Biochemist: How does a small protein grip a patch made largely of alanines, aromatic rings and exposed backbone, with a charged arginine to one side? That is the problem on this GCN5-related N-acetyltransferase from Bacillota.

The target sequence is MNENYRIARLNIDSIKKYGALDLVWKIFEEFEAPDYPDEGIEEFRKFLDFETIKQKISRNEMFFWGCFSGDAIVGVIAARQPCHISLLFVNKEHHRRGIGRELFHTVTSFYAAAGIHQEITVHSSPYAVEVYHKLGFVDTDTEQLLNGIRFTPMKYILR

The starting design, a 64-residue minibinder, is RFPGEAFLLYAEREDKKGNASEEQKEVFREAVKVYEEAQKNGTDPRSKMFQLYVKYVEIGERNQ

The predicted pose of the binder on its target:
């Protein structure tokens, strides 16, 4: 990762302050949403509702990290219990800088240090499958269809 | 390995180095008790141990 970037755990205040959810929505709307049915887009919008996210963070049901370039948030990863990647989004202007890999490695380190979970799972969109394979994920089933949303379930073994 | 062993070993090392706050030491002692009670009773400590791990980490983040 370029030395001008830093990664930090986000709390409720910093999610709001830096617009982490707005960044995720903006990237999703421009690049991911065109391949989703309307019901899938609405489900994702509901998932990103701030009050819903706030409650999940308060209950330790979800954890967020952001990648920063100066004072601007340029990437976000989130995980939910028991040990599942809920989202991983990087501003396209900052792609190919290792930001996604460093965000993911921050999550693996967090869970590995606990020594509770043996694997991290994800439901990958069709476009992200190669990204997760390069990160070391393997498929656990074929592509699924649920409520019009296509995803491939995958896992990563924690070391 | 048992669930939470990595956390317990890490917290023990930080305590020996003098890096743990008093609040972190209390969380560590609670984590040890949770683990020992779970082994005695044959119950699953993973949920409570993870909660204590998160608390331990958050205390450390506040102190930086």
């Amino acid at each position: 990762m370029n030395e001008n970037y830093r990664i930090a755990r986000l709390n409720i205040d910093s999610i709001k302050k830096y617009g982490a959810l707005d960044l995720v929505w903006k990237i999703f709307e421009e690049f991911e949403a065109p391949d989703y049915p309307d019901e899938g887009i609405e489900e994702f919008r509901k998932f990103l509702d701030f009050e819903t996210i706030k409650q999940k963070i308060s209950r330790n049901e979800m954890f967020f990290w952001g990648c920063f370039s100066g004072d601007a948030i340029v990437g976000v990863i989130a995980a939910r219990q028991p040990c599942h990647i809920s989202l991983l989004f990087v501003n396209k202007e900052h792609h190919r800088r290792g930001i996604g890999r460093e965000l993911f490695h921050t999550v693996t380190s967090f869970y590995a240090a606990a020594g509770i979970h043996q694997e991290i799972t994800v439901h990958s969109s069709p476009y992200a499958v190669e990204v997760y394979h390069k990160l070391g994920f393997v498929d656990t089933d074929t592509e699924q269809l649920l409520n019009g949303i296509r995803f491939t379930p995958m896992k990563y073994i924690l070391r | 390995r048992f669930p939470g062993e990595a956390f317990l070993l890490y917290a023990e090392r930080e305590d020996k180095k003098g890096n743990a706050s008093e609040e972190q030491k209390e969380v560590f002692r609670e984590a040890v008790k949770v683990y020992e009670e779970a082994q005695k009773n044959g119950t699953d400590p993973r949920s409570k141990m993870f909660q204590l791990y998160v608390k331990y980490v958050e205390i450390g983040e506040r102190n930086q």

Structural biologist: None of these binders has been made or assayed; structures and outcomes alike are predictions. The binder's third helix places F50 among target F63, Q81, F110, Y111, A114, I116 and H117. Nearby, binder Y53 lies against target F110, A113 and A114, while binder E58 and E61 form salt bridges with target R9. Near the binder's N-terminus, G4 and F7 make backbone-to-backbone hydrogen bonds with target G115 and A113, respectively.

Biochemist: What does A6S+Y53R+V54I do?

Structural biologist: It ranks far worse than the start, with no reliable binding mode. Binder A6 only grazes the target, but Y53 offers a ring to F110 and a hydrogen bond to its backbone, and V54 touches target F63. Putting charged arginine on that nonpolar surface is a plausible cause, though the three mutations cannot be separated.

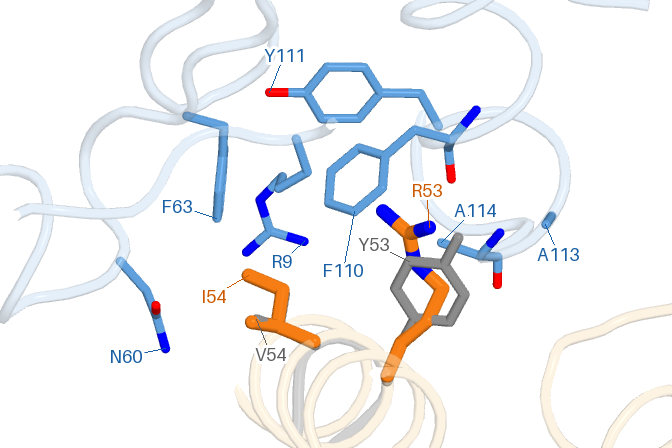
Y53R+V54I overlaid on the earlier design's pose near target F63, F110 and A114, with old side chains gray, new ones orange and target residues blue. These views use one predicted model apiece and draw its polar contacts as dashes; only those that persist from model to model count as bonds in the text.

Biochemist: And L9A+V57L+E58Q?

Structural biologist: A large predicted loss, leaving the binder's placement uncertain. Binder L9, in the first helix, has no consistent target contact, and V57 just brushes target R9. Glutamine removes the charge behind E58's salt bridge, but the two hydrophobic swaps could also disturb the binder's own packing.

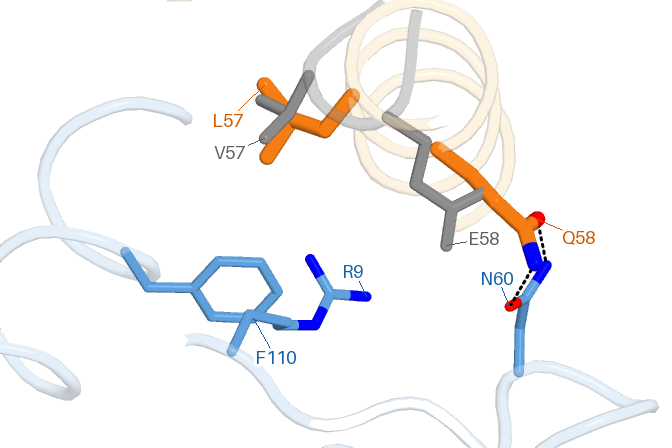
E58Q+V57L beside target R9, N60 and F110.

Biochemist: How does R46N+F50R fare?

Structural biologist: Far lower than the start; no convincing complex emerges. Binder R46 rests against target I116, which the shorter asparagine may not reach. F50R puts a charge where a ring fills a mostly hydrophobic hollow. I suspect that substitution most, since burying charge is costly, but it is not isolated.

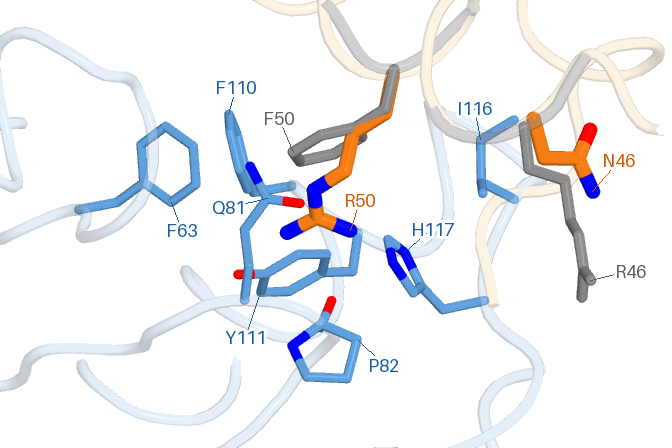
F50R+R46N superimposed on the earlier design's pose, with target F63, F110, Y111 and I116.

Biochemist: What about P3L+V57A+E58A?

Structural biologist: This is predicted to diminish binding sharply, and the docking becomes unreliable. Binder P3, in the N-terminal loop, only skims target G115 and I116, yet its rigidity may help set up the neighboring backbone hydrogen bond. The alanines also trim the face presented to target R9, removing a salt bridge. Either could contribute.

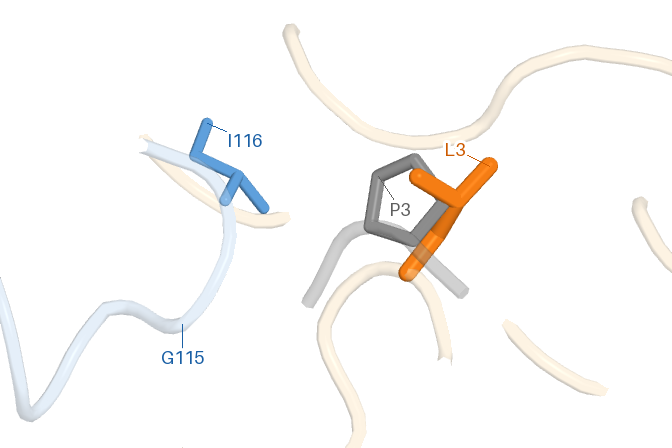
P3L near target G115 and I116.

Biochemist: Where does Y35F+Y53F+E58S land?

Structural biologist: It ranks better and becomes the running best. Binder position 35, in the second helix, makes no steady target contact either way. F53 loses tyrosine's hydrogen bond but still packs against target F110, A113 and A114. S58 replaces the salt bridge to target R9 with a hydrogen bond. So neither original polar interaction is indispensable, perhaps because each barely repays the cost of shedding water.

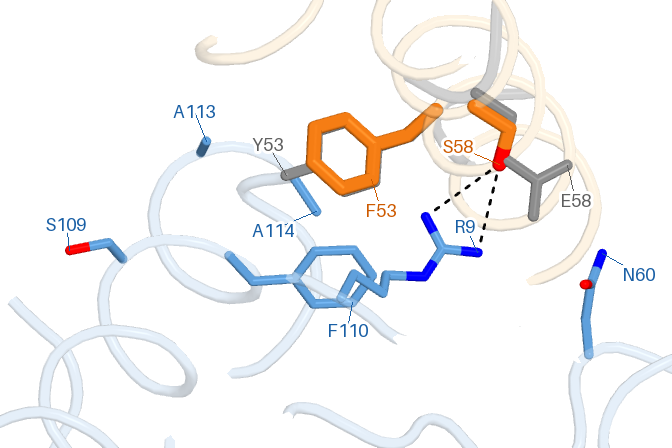
Y53F+E58S with target R9, F110, A113 and A114.

Biochemist: Working from that design, what does P3V+F53I+S58Q give?

Structural biologist: A steep predicted loss, with no dependable pose. Isoleucine is hydrophobic, but its branched shape may cover target F110 and the alanines less well than a flat ring. The binder also gives up its loop proline and the serine that bonds to target R9, so the cause remains open.

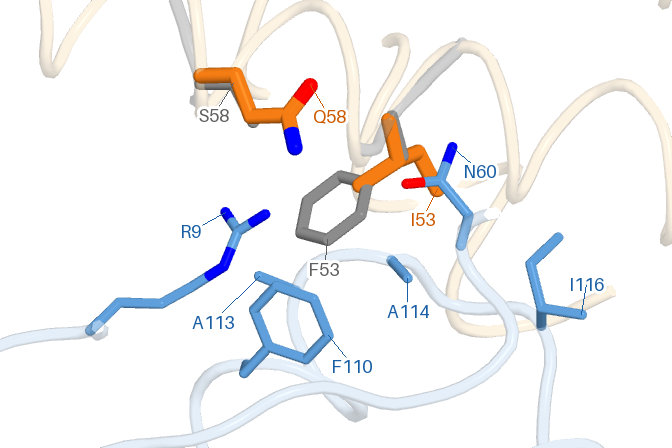
F53I+S58Q placed on the earlier design's pose, near target R9, F110 and A114.

Biochemist: And F53Y+S58E?

Structural biologist: It ranks worse than the running best, although the hydrogen bond to target F110's backbone and the salt bridge to target R9 both return. Because binder F35 stays, this comparison favors F53 and S58 as a pair, without telling us which matters more. Stronger-looking polar contacts need not improve a design.

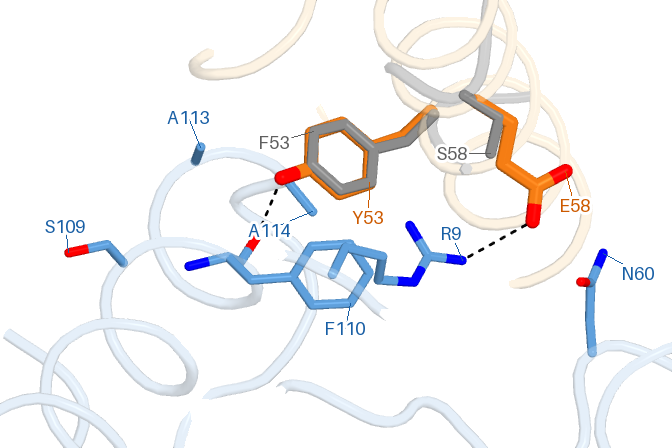
F53Y+S58E alongside target R9, F110 and A113.

Biochemist: How about P3M+F7V+V54M?

Structural biologist: The ranking falls a long way, and the binder finds no clear placement. Binder F7 packs against target A114 while its backbone bonds to A113; valine is shorter and less comfortable in a helix, so it might weaken both. Methionine may crowd target N60 and F63, which V54 touches in the running best. The loop proline is gone here too.

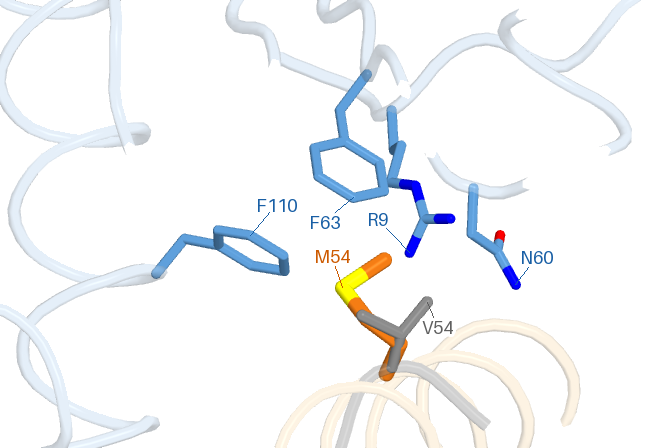
V54M next to target N60, F63 and F110.

Biochemist: What happens with A6Y+F53I+V54M?

Structural biologist: It too ranks far lower, without a trustworthy complex. Tyrosine adds considerable bulk where binder A6 grazes target A112, A113 and G115. Meanwhile, position 53 loses its ring and position 54 grows longer. A poor steric fit is a reasonable inference, but I cannot assign it to one position.

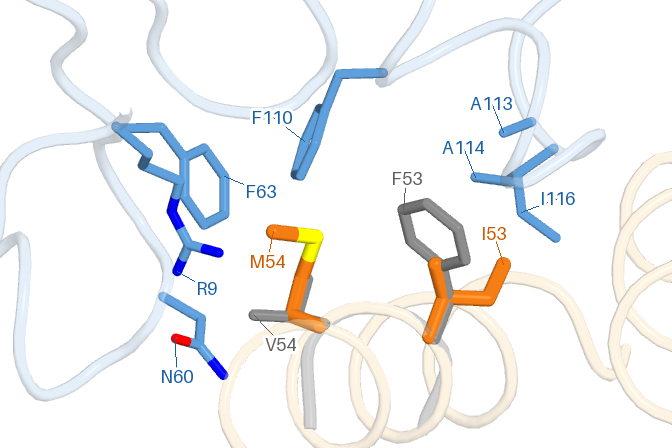
V54M+F53I mapped onto the earlier design's pose, with target N60, F63, F110 and A114.

Biochemist: What comes of F2R+L9I?

Structural biologist: A predicted gain, and both mutations are carried forward. Binder position 2 only brushes target G115 as either residue, and position 9 still has no regular target contact. The contacts do not explain the improvement.

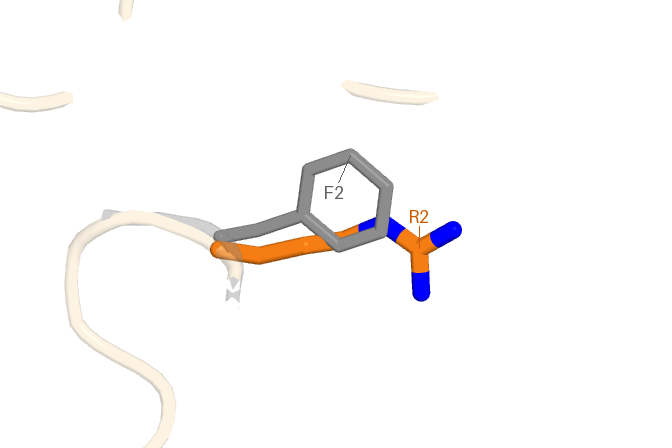
F2R, with no target residue close enough to be drawn.

Biochemist: And G4A+S58D on that background?

Structural biologist: It ranks far worse. Binder A4 keeps the backbone hydrogen bond to target G115, and D58 forms a salt bridge with target R9, but binder F7 loses its packing against target A114. Glycine allows backbone angles that alanine disfavors, so the loop may shift the first helix. Aspartate could carry a cost of its own.

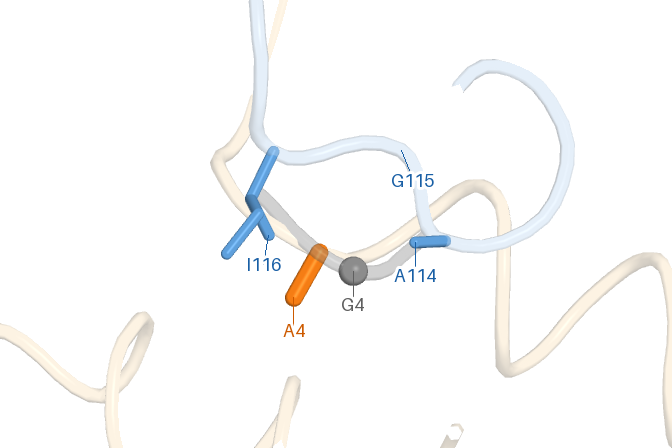
G4A near target A114, G115 and I116.

Biochemist: What is the result of A6T+Y10G?

Structural biologist: The variant is predicted to boost binding and takes over as the running best. Where binder A6 scarcely touches the target, T6 packs against A113, suggesting that a modestly larger side chain closes a gap. Binder position 10 has no steady target contact before or after. Glycine usually destabilizes helices, but it could act indirectly here, so threonine cannot take sole credit.

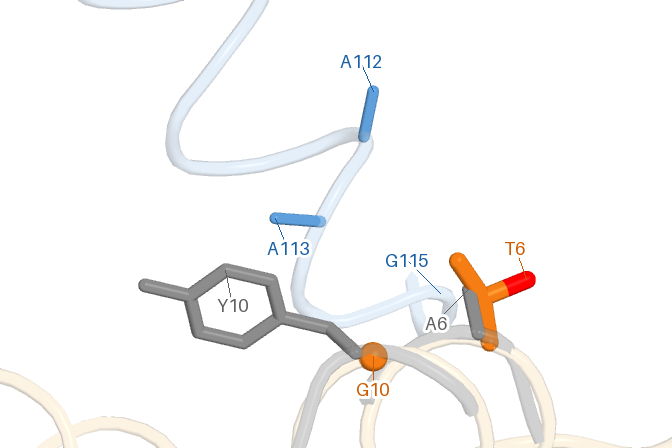
A6T+Y10G with target A112, A113 and G115.

Biochemist: How does F7M+F53M compare?

Structural biologist: It ranks much lower, and the predicted pose is no longer credible. Both binder rings lie against target A114, with F53 also covering F110 and A113. Methionine preserves hydrophobicity but is narrower and more flexible. This shallow surface seems to favor a broad, rigid side chain at one or both positions.

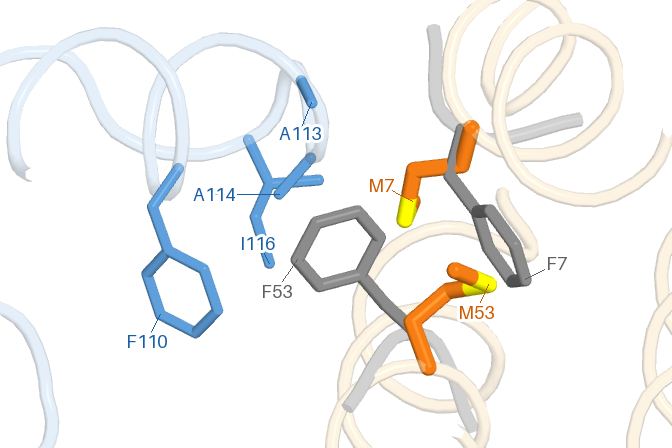
F7M+F53M beside target F110, A113 and A114.

Biochemist: What about G4A+R46K?

Structural biologist: A large predicted loss. Binder A4 keeps its hydrogen bond to target G115 and adds packing against I116, which K46 touches just as arginine does. Binder Q51 and V54 also gain packing against target N60. These contacts do not account for the drop. Both variants containing G4A rank far worse, which casts suspicion on it, although it never appears alone.

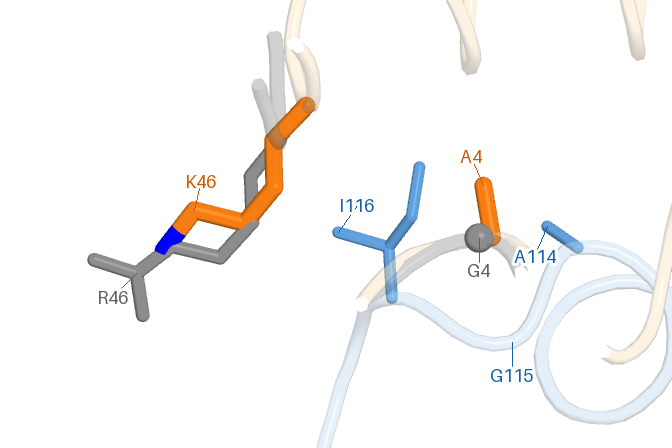
G4A+R46K near target G115 and I116.

Biochemist: And F53M+S58Q+E61Q?

Structural biologist: Binding is predicted to diminish greatly, with no well-defined complex. The ring against target F110 goes, and both partners of target R9 change. Binder E61 packs against that arginine and forms a salt bridge with it; glutamine keeps the size but loses the charge. Damage to either patch could explain the result.

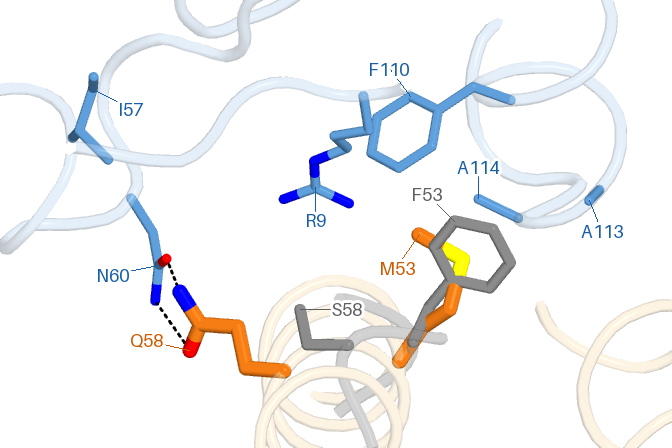
F53M+S58Q with target R9, F110 and A114.

Biochemist: Where does R46P+Q51L+F53L rank?

Structural biologist: Far below the running best, again without a reliable pose. Proline replaces the long binder side chain touching target I116 and restricts the third helix's backbone. Leucine cannot make the hydrogen bond that binder Q51 has with target N60 in the running best, and L53 lacks the ring that covers target F110. Each is a plausible liability.

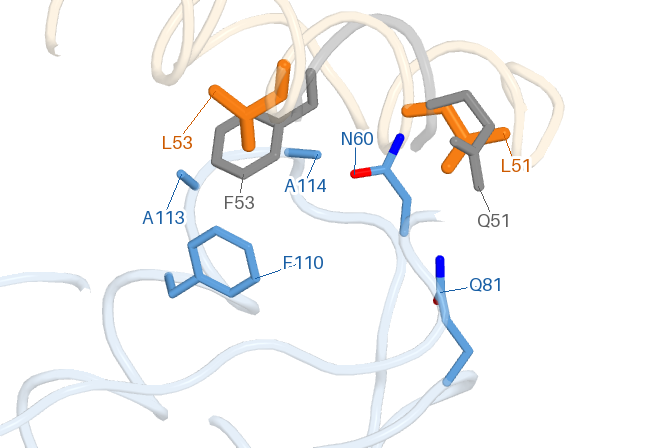
F53L+Q51L near target N60, F110 and A114.

Biochemist: Which design comes out best overall?

Structural biologist: The one carrying F2R+A6T+L9I+Y10G+Y35F+Y53F+E58S. It ranks far better than the start, and its predicted interface is confident.

Its sequence is RRPGETFLIGAEREDKKGNASEEQKEVFREAVKVFEEAQKNGTDPRSKMFQLFVKYVSIGERNQ

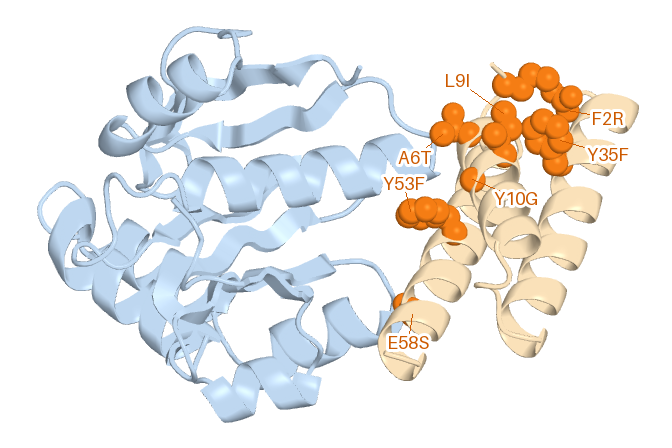
The whole final complex, with the target pale blue, the binder pale orange and side chains that differ from the start as orange spheres.

Biochemist: So what does this target want from a binder?

Structural biologist: The predictions favor an aromatic center: binder F50 in the hollow around target F63, Y111 and I116, with F53 and F7 covering the helix end around A113 and A114. Compact V54 suits target F63, and R46 reaches I116. At the N-terminus, they favor P3 and G4 beside target G115, backbone hydrogen bonds from G4 and F7, and threonine at position 6 against A113. At the polar edge, Q51 meets target N60, while small, neutral S58 and acidic E61 share target R9.

Since mutations always come in groups, these preferences are inferences. The predictions argue against charge in the hydrophobic center, nonaromatic replacements for the rings, extra bulk at positions 4 and 54, and assuming that another salt bridge will help.